The target is a DUF3139 domain-containing protein from Flavobacterium.

Target sequence: MKKYTLLTLLLVVTCISVLYWQYDYTPFYPVKHVGEEYVVDNIEKQSHPFNENLIKVLDYYNVDFKVCNGVVHVKNQLYANKALMYNYTRKAKDEMWFNDHHFAYYKQN

Starting minibinder sequence: SAEYLARRLRQNIDALAAFIAEHGASEETQAQLAELQQQMDEMEANGDYPRIPELEMRLDLIGFEAEPEEERRANQ

Structure prediction before any mutation:
């Protein structure tokens, strides 16, 4: 009885923790594709031109995001999809995408 | 503007289809393309242009998986 009660409690706590994590927000750090892996670029995280461009990209694709101190934040559940994050990163750096969609592009270094 | 984006989206879908027909792709990639083509047909038939961003992203993800690794890396 007590053993199964403890195992059940651990399962419930784990499930609740996973649910809270997936709806919490994380700063959008740029994502690169290097070799066969996606790599987060923590060094480039707060560029003003990058975040201004990224806002336009995410808004166009109807993504739920927040902006805190000029930095874009997305849900952890979404940020876990690195292929998708890499695609948003590419578009935020792609002047042609902005020209095609008639948005102003802020030049990046 | 919606009509322009839809026309360009169709052109890009057709270009990817032609590329895949010439160079081959996995069965999963081909199935994803076929589903995208069907959704594009439905969008155009219904005039449901608010779906354009969704379909653009699906096209980009399929195209990225179909590209050689060297070209994917160059677009960082």
């Amino acid at each position: 009885m007590k053993k199964y009660t403890l195992l059940t409690l651990l399962l419930v706590v784990t499930c609740i923790s996973v649910l809270y994590w997936q709806y919490d927000y994380t700063p959008f750090y740029p994502v690169k594709h290097v070799g066969e892996e996606y790599v987060v670029d923590n060094i480039e995280k707060q560029s003003h031109p990058f975040n201004e461009n990224l806002i336009k990209v995410l808004d166009y694709y109807n993504v739920d995001f927040k902006v805190c101190n000029g930095v874009v934040h997305v849900k952890n559940q979404l940020y876990a999809n690195k292929a998708l994050m890499y695609n948003y990163t590419r578009k935020a750096k792609d002047e042609m995408w902005f020209n095609d969609h008639h948005f102003a592009y802020y030049k990046q270094n | 503007s919606a009509e322009y984006l839809a026309r360009r989206l169709r052109q890009n879908i057709d270009a990817l289809a032609a590329f895949i027909a010439e160079h081959g792709a996995s069965e999963e990639t081909q199935a994803q393309l076929a589903e995208l083509q069907q959704q594009m047909d439905e969008m155009e038939a219904n005039g449901d242009y608010p779906r354009i961003p969704e379909l653009e992203m699906r096209l980009d993800l399929i195209g990225f998986e179909a590209e050689p690794e060297e070209e994917r890396r160059a677009n960082q």

Every structure and every change in binding below was computed, not measured.

The first mutant carried P50E, in the binder's third helix, where Pro50 had no lasting contact with the target. Our model estimated that binding was essentially unchanged. Glu50 found no partner either, which probably explains the indifference. The starting design remained the baseline.

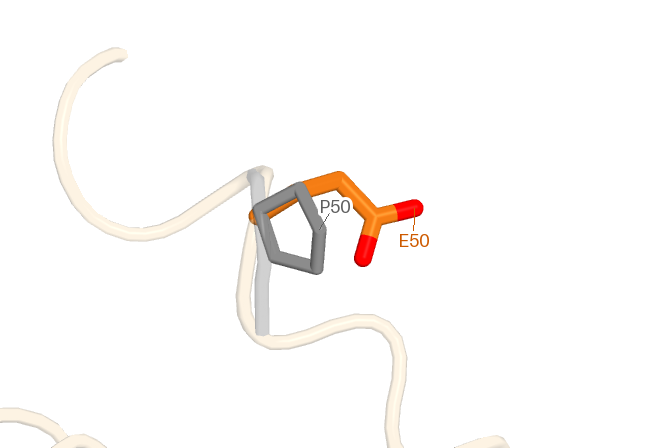
P50E has no target residue near enough to draw; in all close-ups, old side chains are gray, new ones orange and target residues blue. Here and below, any dashes link polar atoms that lie close in one sampled model; only those that persist from model to model count as bonds in the text.

Next came E56Q with R73T, in the same helix. Glu56 had hydrogen-bonded to the target's Tyr60 and His101, while Arg73 only grazed its Gly35. Per the model, binding fell steeply. No reliable complex emerged, and the pair was dropped. Glutamine keeps glutamate's shape but not its charge, which may have mattered, although R73T could have contributed.

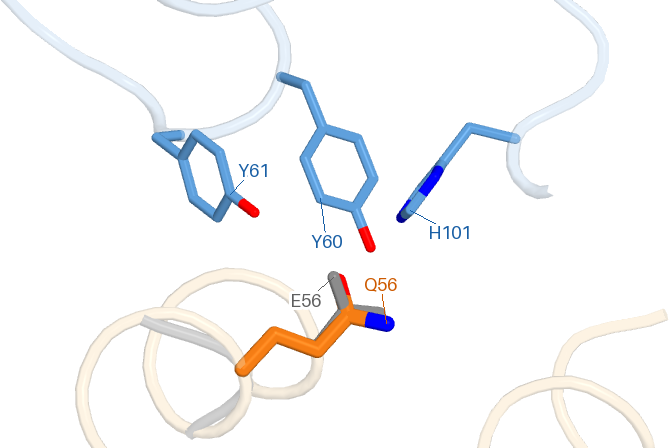
E56Q, laid onto the earlier pose, with target Tyr60, Tyr61 and His101.

F64L and E71Y followed, both in helix 3. Phe64 had rested against target His33, Tyr38 and Tyr86, and Glu71 had no consistent partner. The complex was predicted to form much more readily, making this mutant the baseline. Leu64 kept only Tyr86, Tyr71 brushed target Arg90, and the binder's Leu5 reached target His101, while its Gln76 left His33. A smaller residue at 64 may have let the helix settle better, but neither mutation was tested alone.

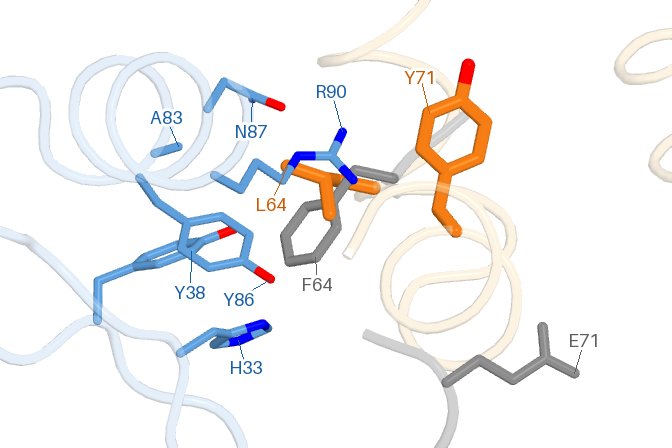
F64L and E71Y with target His33, Tyr38, Ala83, Tyr86, Asn87 and Arg90.

P53M was then paired with E56Y. Pro53, also in helix 3, had lain against target Tyr60 and Tyr61, and Glu56 now hydrogen-bonded to both and to His101. The prediction was a far worse binder, and the baseline stayed. The model could not place this mutant with confidence. Two larger side chains may have crowded the tyrosines, besides removing the carboxylate.

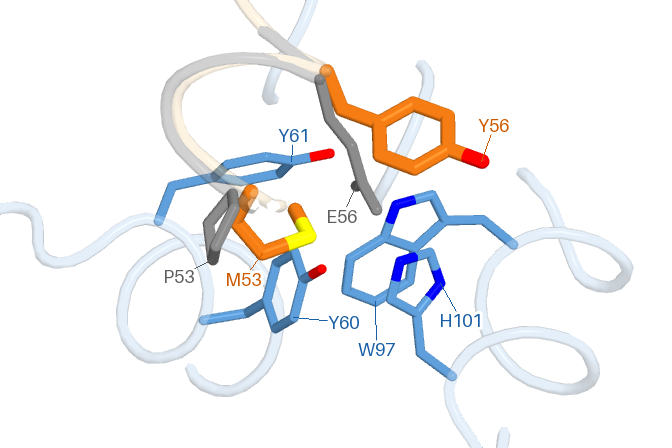
P53M and E56Y, laid onto the earlier pose, with target Tyr60, Tyr61, Trp97 and His101.

Another mutant combined P53G, at that same proline, with M57Y. Met57, a turn further along, had touched target Tyr61, Leu84, Asn87 and Tyr88. The computed outcome was strongly negative, with no dependable pose, and neither mutation was kept. Glycine offers no ring to lay against the tyrosines, and Tyr57 may have been too bulky; either could have been responsible.

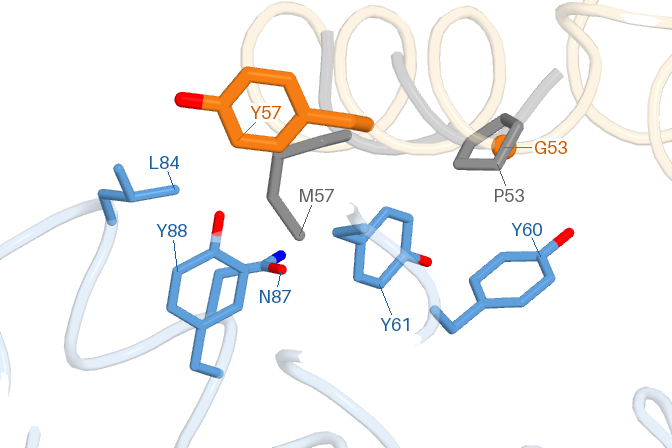
P53G and M57Y with target Tyr60, Tyr61, Leu84, Asn87 and Tyr88.

M57Q changed that methionine alone, among the same four target residues. Our model estimated that it boosted binding, and it joined the baseline. Gln57 still lay against Tyr61 and Tyr88 and added a hydrogen bond to Tyr88, while the binder's Asp60 gained one to target Asn87. Glutamine is about as long and flexible as methionine, and its polar tip probably suited the tyrosine hydroxyl.

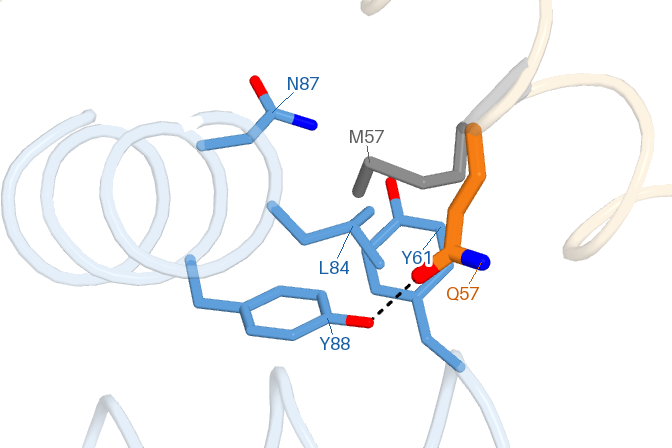
M57Q with target Tyr61, Leu84, Asn87 and Tyr88.

P53L altered only the proline resting on target Tyr60 and Tyr61. Per the model, binding dropped sharply, no convincing complex formed, and Pro53 stayed. Since a hydrophobic replacement was not enough, the site probably depends on proline's compact ring or its constrained backbone.

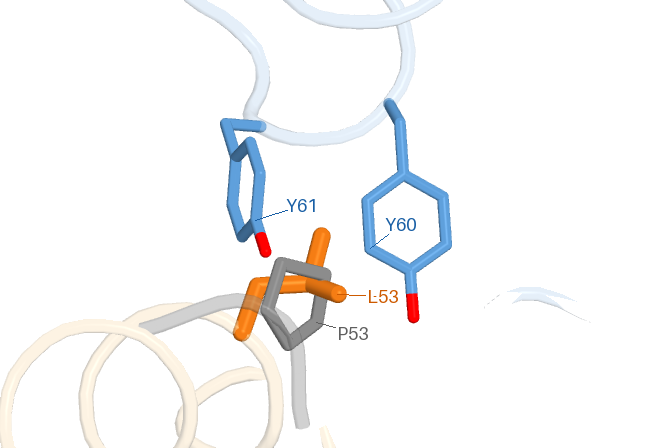
P53L with target Tyr60 and Tyr61.

P68L and Y71F came together, late in helix 3. Pro68 had no stable contact, while Tyr71 by now made a backbone hydrogen bond with target Tyr86 and leaned on Arg90. The complex was expected to form more readily, so both were carried forward. Leu68 met target Glu36, Phe71 lay over Gly35 and Glu36, and the binder's Arg72 formed a salt bridge with Glu36. Removing a proline may have regularized the helix beside this target loop, though the two mutations' effects could not be separated.

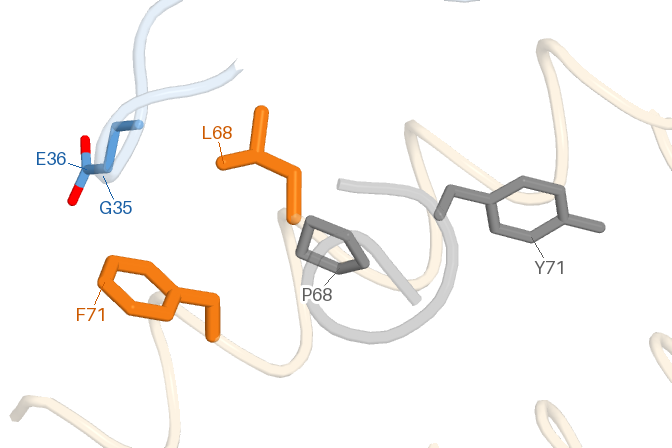
P68L and Y71F, with the old binder laid onto the new pose, beside target Gly35 and Glu36.

L68I then exchanged the leucine on target Glu36 for its isomer. The model called this a neutral change, and Leu68 was retained. Ile68 touched His33 and Tyr38 as well as Glu36, a reminder that additional contacts need not improve predicted binding.

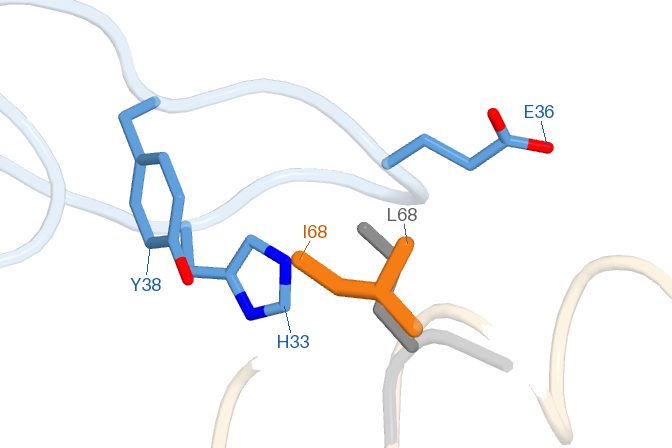
L68I with target His33, Glu36 and Tyr38.

Y4W and L61T involved two helices. Tyr4, in helix 1, had lain against target Asp100 and hydrogen-bonded to it; Leu61, in helix 3, had nestled against target Ala83 and Leu84. The computed outcome was negative, and both were discarded. Trp4 still touched Asp100 but without the hydrogen bond, Thr61 merely skimmed Asn87, and the binder's Asp60 lost its bond to Asn87. Losing either the hydroxyl or the hydrophobic fit could explain the decline.

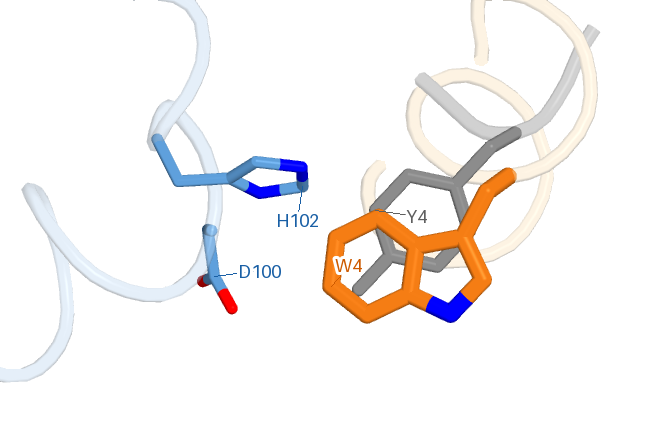
Y4W with target Asp100 and His102.

Y4N replaced the same tyrosine at Asp100, while R72N replaced the arginine paired with target Glu36. Our model estimated that they diminished binding, so the baseline stood. Asn4 had no regular contact, and Asn72 hardly reached Glu36. Asparagine was probably too short at both sites, and it lacks arginine's positive charge.

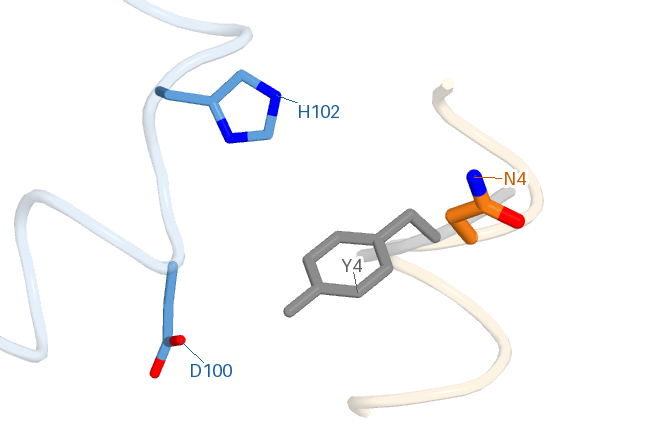
Y4N with target Asp100 and His102.

E56S and L68K changed the glutamate bonded to target Tyr60, Tyr61 and His101 and the leucine on Glu36. Per the model, binding weakened greatly, and the mutant was set aside. The binder shifted: Ser56 lay against target Phe103, and Lys68 touched Glu36 without forming a salt bridge. Loss of the glutamate's hydrogen bonds plausibly let the pose slip.

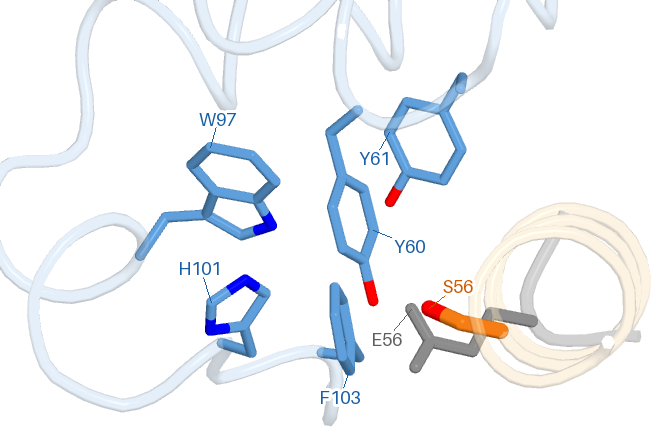
E56S with target Tyr60, Tyr61, Trp97, His101 and Phe103.

Q57F and L68Y introduced two aromatic rings. Gln57 had contacted target Tyr61, Leu84 and Tyr88, hydrogen-bonding to the last, and Leu68 had rested on Glu36. The complex was predicted to form far less readily, leaving the baseline in place. Phe57 kept those neighbors but lost the hydrogen bond, and Tyr68 only grazed Glu36. The binder's Leu61 lost its hydrophobic contacts and Arg72 its salt bridge, suggesting that the added bulk unseated the helix.

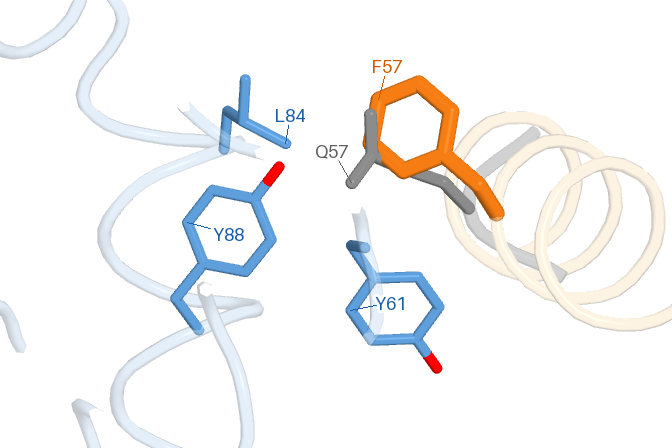
Q57F with target Tyr61, Leu84 and Tyr88.

D60E was combined with L68I, the earlier swap beside Glu36. The binder's Asp60 had hydrogen-bonded to target Asn87 and formed a salt bridge with Lys91. The prediction was a worse binder, and it was not adopted. Glu60 kept Lys91 but lost Asn87, and Ile68 moved to His33. As L68I alone had been neutral, D60E was the likelier cause: one extra methylene may have prevented the carboxylate from serving both partners.

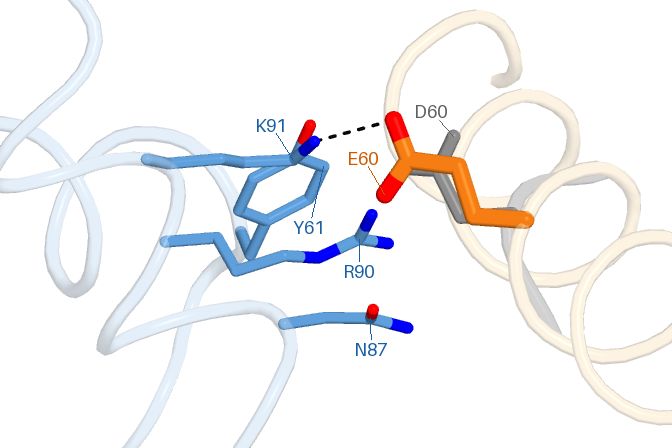
D60E with target Tyr61, Asn87, Arg90 and Lys91.

E56A, on its own, trimmed the glutamate bonded to target Tyr60, Tyr61 and His101 to a methyl group. The computed outcome was strongly negative, with no credible pose, and Glu56 stayed. This isolated the position and suggested that its hydrogen bonds anchor the complex.

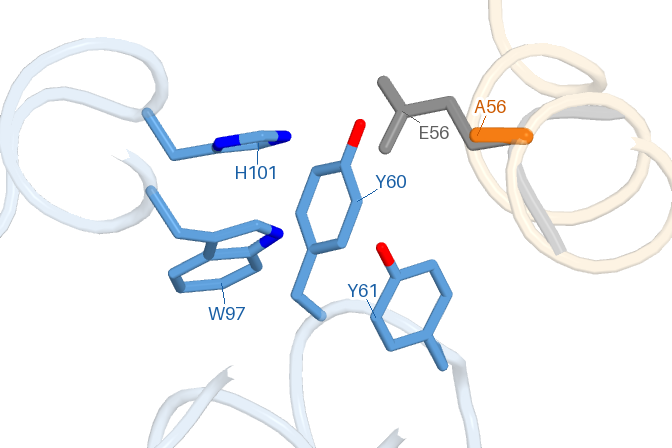
E56A, laid onto the earlier pose, with target Tyr60, Tyr61, Trp97 and His101.

L61I and L64F replaced the leucines on target Ala83 and Leu84 and on Tyr86 and Arg90, respectively. Our model estimated a large loss of binding, and both leucines were kept. The pose moved, with Ile61 just brushing Asn87 and Phe64 holding only Tyr86. Isoleucine, like threonine, branches close to the backbone and may fit poorly at 61, while phenylalanine may be too large at 64.

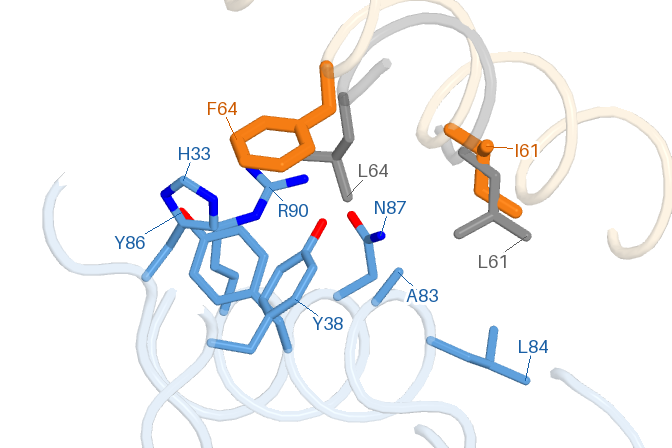
L61I and L64F with target His33, Tyr38, Ala83, Leu84, Tyr86, Asn87 and Arg90.

E56L and F71N removed the glutamate bonded to target Tyr60, Tyr61 and His101 and the ring covering Gly35 and Glu36. Per the model, binding fell heavily, and no trustworthy complex remained. Leucine's side chain cannot hydrogen-bond, so E56L may have sufficed, leaving the effect of F71N unknown. Neither was kept.

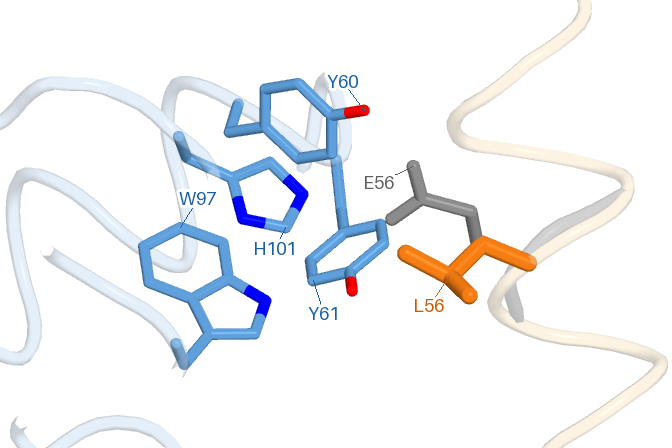
E56L, laid onto the earlier pose, with target Tyr60, Tyr61, Trp97 and His101.

The best design overall therefore carried M57Q, F64L, P68L and E71F, the last by way of tyrosine. It had a confidently modelled interface and was predicted to bind far better than the start.

Final sequence: SAEYLARRLRQNIDALAAFIAEHGASEETQAQLAELQQQMDEMEANGDYPRIPELEQRLDLIGLEAELEEFRRANQ

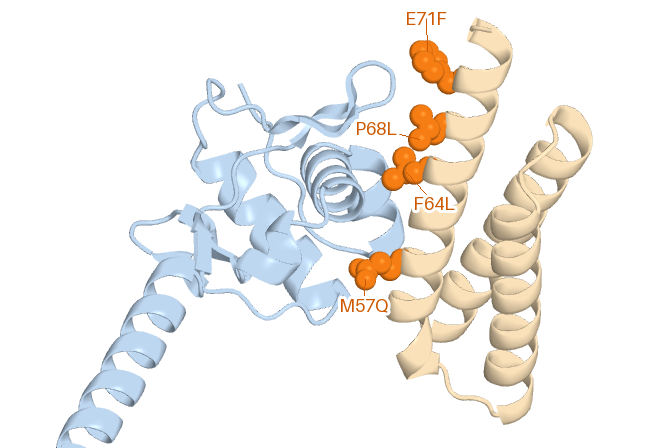
The final complex, with the target pale blue, the binder pale orange and side chains that differ from the start as orange spheres.

Against this target, the predictions favor a binder whose third helix carries most of the interface. The firmest preferences are Pro53 against target Tyr60 and Tyr61, and Glu56 hydrogen-bonded to those tyrosines and His101. Position 57 favors a slender, polar glutamine for target Tyr88, and position 60 a short aspartate linking Asn87 and Lys91.

With less certainty, since they mostly changed in pairs, the predictions favor leucines at 61 and 64 against the target helix holding Ala83, Leu84 and Tyr86. At the target's Gly35 and Glu36 loop, they favor leucine or isoleucine at 68, phenylalanine at 71 and arginine at 72. From helix 1, Tyr4 and Arg8 engage target Asp100 and Leu5 touches His101, though positions 5 and 8 were never varied. The predictions argue against replacing Pro53 or Glu56, placing an aromatic ring at 57, lengthening Asp60, or using a β-branched residue at 61.